# Design review: an antibody Fv against ClpS

## The starting design and how it sat

The starting design was a 233-residue antibody Fv modelled against the ATP-dependent Clp protease adapter protein ClpS from Alphaproteobacteria. All structures and outcomes described here were computed, with designs judged at their predicted interfaces, and none was measured.

Target sequence: MSDIFSAADKPSTIERPKDETRPKLARPRLHKVILLNDDYTPREFVVMLLKAEFGMNEPQALGVMLTAHRRGACVVAVFPRDVAETKSARASDAARAKGYPLMFTTEPEE

Starting design: VH: EVQLVQSGAEVKKPGESLKISCKGSGYTFTRYAIGWVRQMPGKGLEWMGIIFIKINLIRYSPSFQGQVTISADKSITTAYLQWSSLKASDTAMYYCARSGGGGYDRAFHLWGQGTLVTVSS VL: DIVMTQTPLSSPVTLGQPASISCRSSQSLADIRDDNQLSWLQQRPGQPPRLLIYEASNRYSGVPDRFSGSGAGTDFTLKISRVEAEDVGVYYCMQSRQFPITFGGGTKVEIK

This is the structural model for those sequences.
């Protein structure tokens, strides 16, 4: 969705000044953190990890886990690249520390 | 055809090393786990361990930790079970089995034909 | 470790009669979605095991409907409604709720 300020967000139509440098100075691109399904990580561990690492409540975490089960993957969150990569790696490492194959990965949001 | 084909029967002496193989074909090897199951003559099934191929993560049964090595080579779609020094008590049938994927979750839905290992002097 | 206790050890049965095999686990096999991580395997003489039932009650593809699984939590049953000659073999329950994966001791079904 473009910068629609919903028209519910309007107006005074606030005319912004021309600022030709802002697009070139855009913030770093956002990256998705993606949970990949596996059939062996205990479902309750998946839920606990989503709550602990990504701040979900239990219904949200369960929904993500079920979506990943059905579709093979589910987007968990979106962050700037460095944060997305750090959280993805940390969550995957937590699973590995318990001997589980659960894996998170990242990709650009575009 | 989707299948697991194991290496042939082995007759060994105590103290010898051995590596047996389980080749998966007809499917995407890295999408599944391969478990190893021992059956001693006239006895039941014993889970030895499992390898999650995609990430090369290995879990051993406590009874077999340190006794065997489980590994895989993705390039030839083959899993392995290996002993550095066989004992007579290793005489058994060894099965590989595929698990995961396809709505069968953690069940072992595909089995190799077995490899008989006989260790005697 | 989850201990799987299977009864009976041997089940001689008259051809065409039912057989019933019990499996009890030392801990619940139900996960957070109430799916029970319990499988039933059949091993015919001289053959590798084969999957019959997964998640306690679902028949695997190609398994005859005379085989049925039931139960939840810690108490599970495999039934063969009418035993045929080809059903001779040893039947195992298997839990995959947690590592290590463990099997029941097996039940030998034979025709008397």
């Amino acid at each position: 969705m473009s910068d629609i300020f919903s028209a519910a967000d309007k107006p005074s139509t606030i005319e912004r000044p021309k600022d030709e440098t802002r697009p070139k100075l855009a913030r770093p691109r956002l990256h998705k953190v993606i949970l990949l399904n596996d059939d062996y990580t205990p479902r309750e561990f998946v839920v606990m990890l989503l709550k602990a690492e990504f701040g979900m409540n239990e219904p949200q975490a369960l929904g993500v886990m079920l979506t990943a089960h059905r579709r093979g993957a589910c987007v968990v969150a979106v962050f700037p690249r460095d944060v997305a990569e750090t959280k993805s790696a940390r969550a995957s490492d937590a699973a590995r520390a318990k001997g589980y194959p659960l894996m998170f990965t990242t990709e650009p949001e575009e | 055809e989707v299948q697991l084909v194991q290496s042939g029967a082995e007759v060994k002496k105590p103290g010898e090393s051995l590596k047996i193989s389980c080749k998966g074909s007809g499917y995407t090897f890295t999408r599944y786990a391969i478990g190893w199951v021992r059956q001693m003559p006239g006895k039941g099934l014993e889970w030895m361990g499992i390898i999650f191929i995609k990430i090369n993560l290995i879990r051993y049964s406590p009874s077999f930790q340190g006794q065997v090595t489980i590994s895989a080579d993705k390039s030839i779609t083959t899993a392995y079970l290996q002993w550095s020094s066989l004992k007579a008590s290793d005489t058994a049938m060894y099965y590989c089995a595929r698990s995961g994927g396809g709505g069968y979750d953690r069940a072992f839905h595909l089995w190799g034909q077995g490899t008989l290992v006989t260790v005697s002097s | 470790d989850i201990v799987m206790t299977q009864t009976p050890l041997s089940s001689p049965v008259t051809l065409g009669q039912p057989a019933s095999i019990s499996c009890r686990s030392s801990q619940s096999l139900a996960d957070i979605r109430d799916d029970n991580q319990l499988s039933w395997l059949q091993q015919r003489p001289g053959q590798p095991p084969r999957l019959l039932i997964y998640e306690a009650s679902n028949r695997y593809s190609g398994v005859p409907d005379r085989f049925s699984g039931s139960g939840a939590g810690t108490d599970f049953t495999l039934k063969i409604s009418r035993v045929e000659a080809e059903d001779v073999g040893v039947y195992y329950c298997m839990q995959s709720r947690q590592f290590p994966i463990t099997f029941g001791g097996g039940t030998k079904v034979e025709i008397k």

Numbering is sequential along each chain. Binder residues carry the prefix VH or VL, and residues without one belong to the target.

The Fv sat around Y40, in a target loop. VH I50, VH F52, VH S99, VH R106 and VL F99 surrounded this tyrosine, while CDR-H2 also covered R96 and the loop from G99 to P101. The light chain faced a helical patch, where VL D31 and VL D35 formed salt bridges with R43, VL R97 paired with E44, and VL R33 reached M65 and L66.

Each variant was made from, and compared with, the best design at that point, called the template.

## The heavy chain around Y40

The thing to know about VH F52G is that it weakened the predicted interaction. In the template, this CDR-H2 phenylalanine lay against Y40 and P101. The variant could not be placed reliably, so its contacts were unknown, but glycine presumably left bare the surface that the ring had covered.

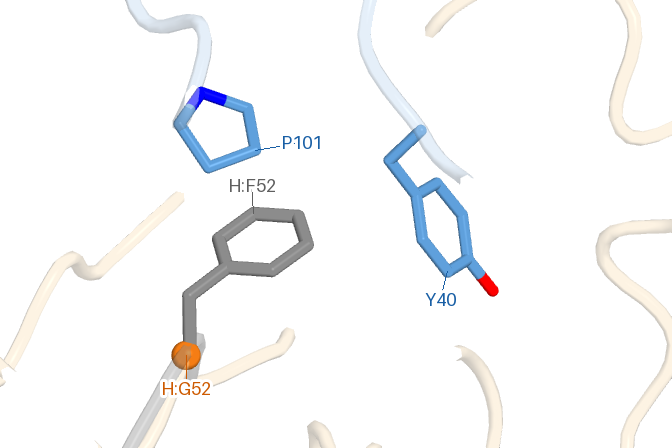
VH F52G near Y40 and P101, with the variant laid onto the template's pose, the old side chain in gray, the new residue in orange and target residues in blue. Here and below, any dashes link polar atoms that lie close in one sampled model; the text follows the consensus of the predictions, so the two can differ.

There was reason to expect that VH R106Y made binding weaker. The CDR-H3 arginine had hydrogen-bonded to the backbone of D39, Y40 and T41. No trustworthy pose emerged with tyrosine, whose rigid ring and hydroxyl probably could not reproduce the bonding of a flexible arginine.

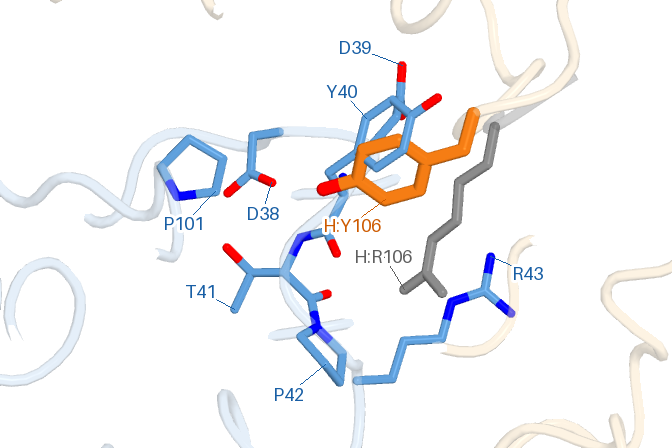
VH R106Y, laid onto the template's pose, beside target residues D38 to R43 and P101.

The status of VH G100Y was diminished predicted affinity versus the template. This CDR-H3 glycine had only grazed D39 and Y40, and the variant's position on the target was uncertain. Such light contact did not explain the loss, though the loop may have needed glycine's small size or backbone freedom.

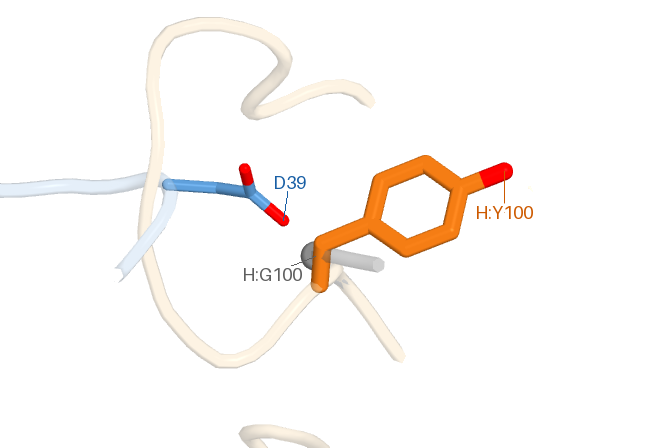
VH G100Y, laid onto the template's pose, beside target D39.

After VH S99Y, the binder was predicted to hold the target more loosely than the template did. The CDR-H3 serine had rested against Y40 and hydrogen-bonded to it. The variant gave no dependable pose, but a large ring may have crowded the space that Y40 occupied. The starting design remained the template.

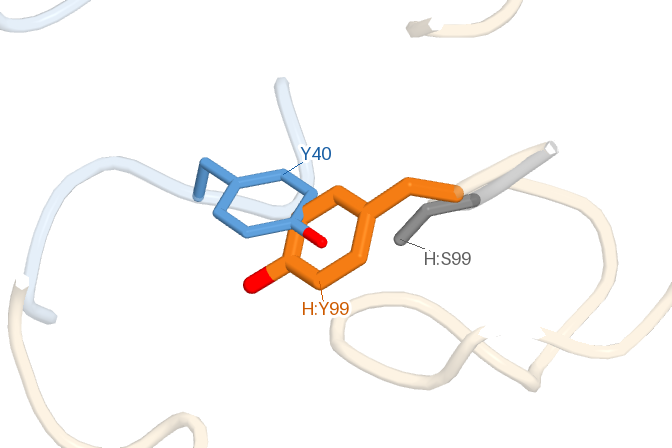
VH S99Y, laid onto the template's pose, beside target Y40.

## CDR-H2 beside P101

Computed binding affinity following VH I55V turned out higher. The isoleucine had contacted R96 and P101, and valine kept those contacts while also meeting M103. Valine is similarly branched but one carbon smaller, which may have let CDR-H2 settle more closely on this largely nonpolar patch. The variant became the template.

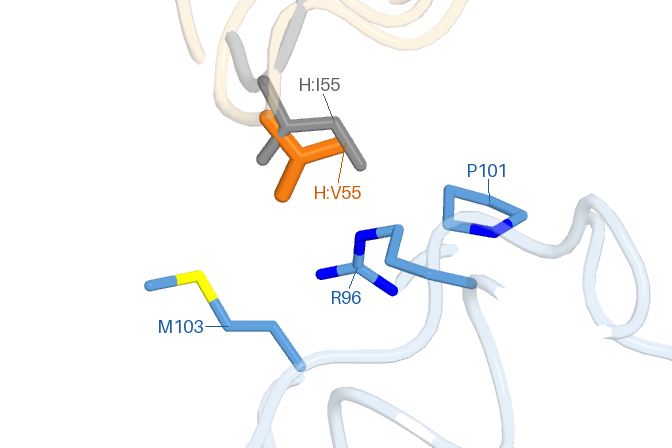
VH I55V with target R96, P101 and M103.

## The light chain contacts and neighboring CDR-H3

The outcome of VL F99Q for predicted engagement of the target was a loss. The CDR-L3 phenylalanine had leaned on Y40, whereas glutamine made no consistent target contact. The hydrogen bonds to Y40 from VH S99 and the backbone of VH R106 also disappeared. A new contact between VH D105 and D39, and a backbone hydrogen bond from VL I32 to E44, evidently did not compensate. The ring probably helped seat Y40 against the heavy chain.

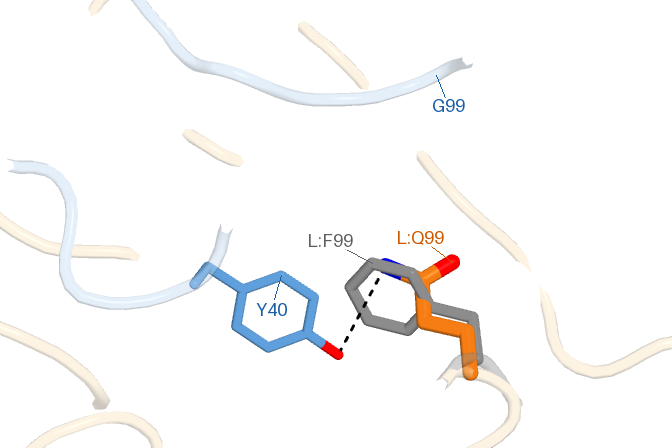
VL F99Q with target Y40 and G99.

The thing to know about VL R33F is that it weakened the modelled interaction. The CDR-L1 arginine had touched R43, M65 and L66, bringing its positive charge close to that of R43. Phenylalanine removed the charge, kept those contacts and added H69, so the contacts alone did not explain the result. Its rigid bulk may have fitted the site poorly.

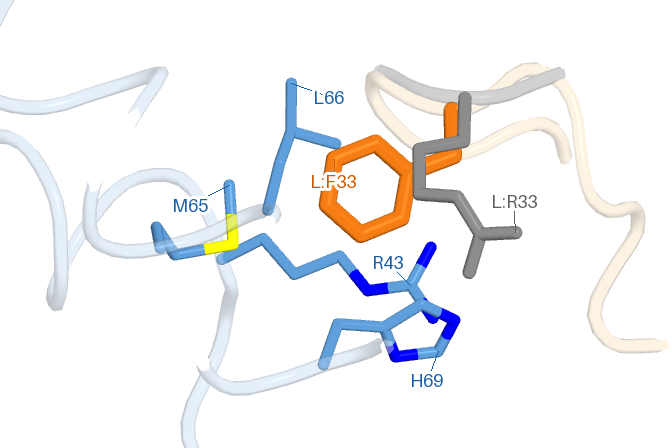
VL R33F, with the old binder laid onto the new pose, beside target R43, M65, L66 and H69.

There was reason to expect that VH R106M made binding far weaker. In this template, the arginine hydrogen-bonded to the backbone of D39 and Y40 and lay against Y40. The variant could not be positioned with confidence. Methionine is long and flexible but has no side-chain hydrogen-bond donor, which suggested that reach alone was insufficient here.

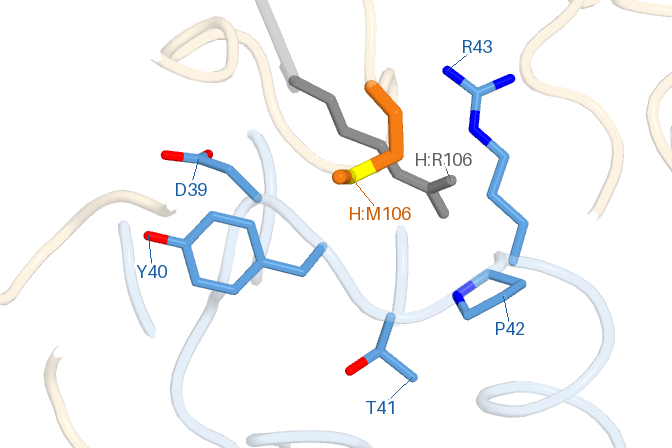
VH R106M with target residues D39 to R43.

The status of VL R33L was improved predicted affinity over the template. Leucine kept the arginine's contacts with R43, M65 and L66 without placing a like charge next to R43. Since phenylalanine had also removed that charge, the gain probably depended on shape as well, with a compact aliphatic group suiting M65 and L66. The substitution joined VH I55V in the template.

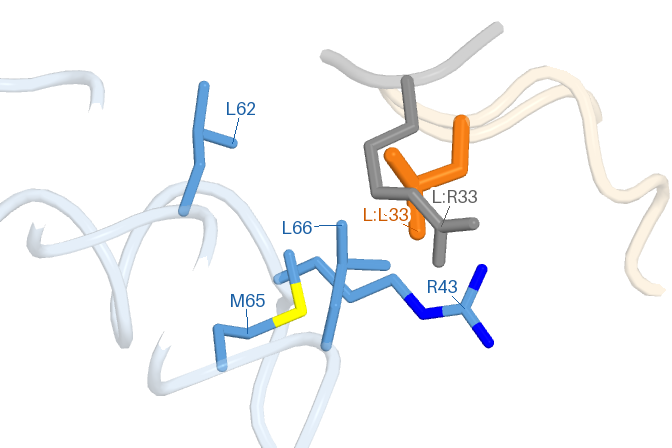
VL R33L with target R43, L62, M65 and L66.

## The heavy chain along the target loops

After VH R106Y was made in this updated template, the binder was expected to hold on more loosely. Tyrosine still contacted Y40 and hydrogen-bonded to its backbone, but lacked the arginine's bond to the D39 backbone. The surroundings shifted too: VH G101 lost its backbone bond to D39 and VH I50 left Y40, while VH A33 engaged Y40 and VL F99 met Y100. Poorer bonding to D39 was a plausible cause.

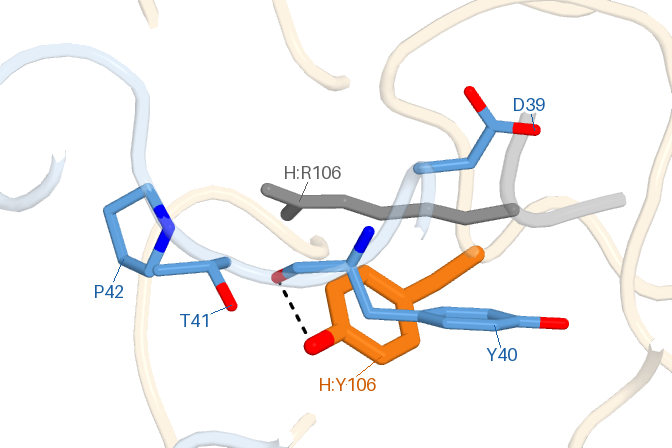
VH R106Y with target D39, Y40, T41 and P42.

Predicted affinity following VH R59S turned out lower. Serine preserved this CDR-H2 position's hydrogen bond to the G99 backbone, but not the arginine's close packing there. VH L57 also lost touch with G99, and VH R106 gave up its backbone bond to Y40 while gaining a bond to T41. The longer side chain therefore seemed to offer support beyond its hydrogen bond.

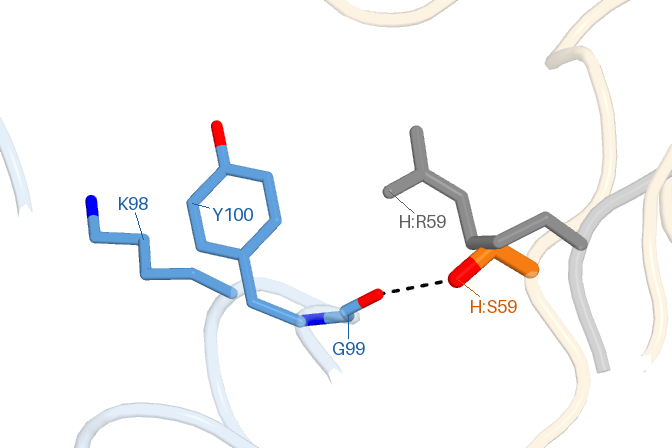
VH R59S with target K98, G99 and Y100.

The outcome of VH F52L for modelled engagement was a large loss. Phenylalanine had spanned Y40 and P101, and no reliable placement was found with leucine. Together with the glycine variant, this suggested that the position needed a flat aromatic surface, for which hydrophobicity alone was no substitute.

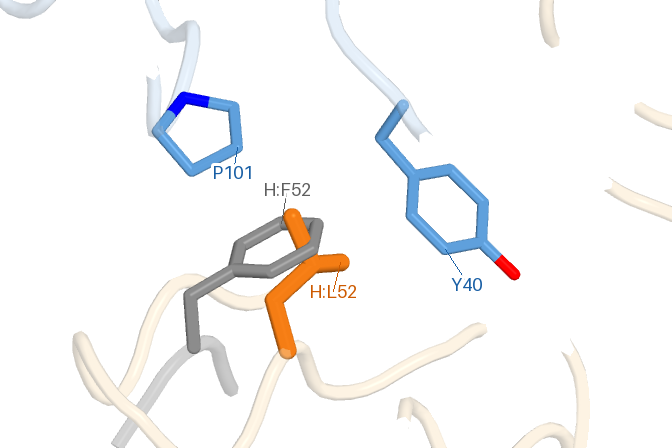
VH F52L with target Y40 and P101.

## CDR-H3 beside D39

The thing to know about VH D105S is that it strengthened the predicted interaction. The aspartate had formed a salt bridge with R43 in the starting design, but in the current template it only sat near the similarly negative D39. Serine made just a glancing contact with D39, and elsewhere VH R59 lost its packing against G99. Relief of charge repulsion was the likely benefit, and the substitution was carried forward.

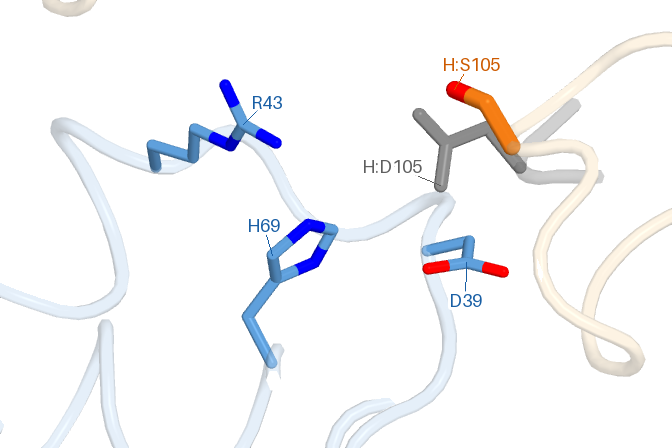
VH D105S with target D39, R43 and H69.

There was reason to expect that VH G100E made binding far weaker. Glycine had brushed D38, D39 and Y40, whereas glutamate brushed only D39. Backbone hydrogen bonds from VH G101 to D39 and from VH R106 to Y40 were lost, as was the contact of VH V55 with M103, although VH A33 and VH R59 gained packing. As with tyrosine, an added side chain may have disturbed the loop, here compounded by negative charge near D38 and D39.

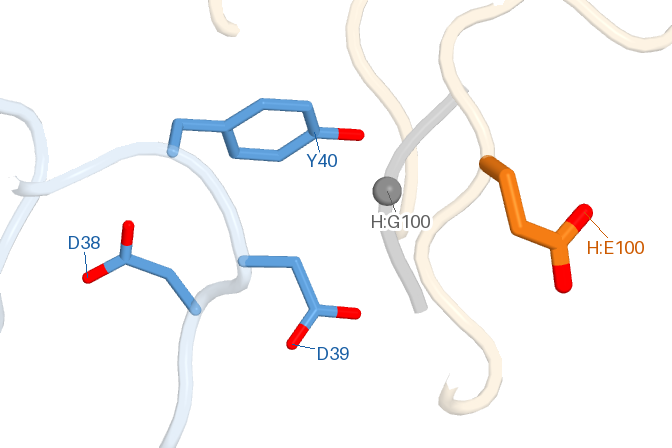
VH G100E with target D38, D39 and Y40.

## The whole interface

The best design was VH I55V + VH D105S + VL R33L. It was predicted to bind far better than the starting design, and its interface was modelled with confidence.

Final design: VH: EVQLVQSGAEVKKPGESLKISCKGSGYTFTRYAIGWVRQMPGKGLEWMGIIFIKVNLIRYSPSFQGQVTISADKSITTAYLQWSSLKASDTAMYYCARSGGGGYSRAFHLWGQGTLVTVSS VL: DIVMTQTPLSSPVTLGQPASISCRSSQSLADILDDNQLSWLQQRPGQPPRLLIYEASNRYSGVPDRFSGSGAGTDFTLKISRVEAEDVGVYYCMQSRQFPITFGGGTKVEIK

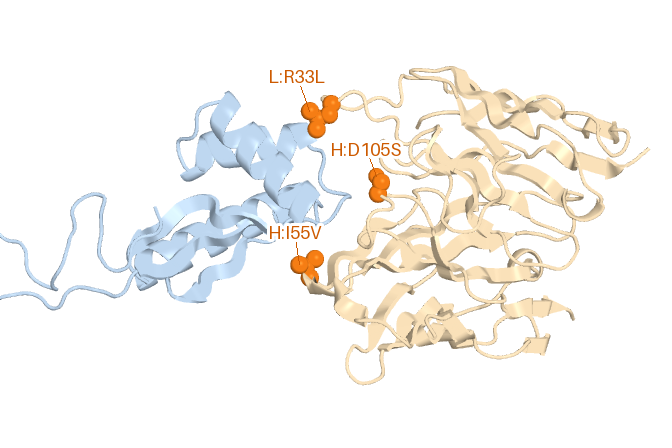
The final complex, with the target in pale blue, the binder in pale orange and side chains that differ from the start as orange spheres.

The predictions favored a binder that enclosed Y40 and hydrogen-bonded to the backbone around it. That meant aromatic rings at VH 52 and VL 99, a small polar serine at VH 99, glycine at VH 100 and arginine at VH 106. Along the G99 to M103 stretch, they preferred arginine to serine at VH 59 and valine to isoleucine at VH 55. On the helical patch they favored a medium-sized aliphatic residue at VL 33. The salt bridges from VL D31 and VL D35 to R43, and from VL R97 to E44, persisted, though no variant tested them.

The predictions argued against negative charge near D39, arginine or a bulky ring at VL 33, large side chains at VH 99 or VH 100, and giving up either the rings around Y40 or the arginine that bonded to its backbone.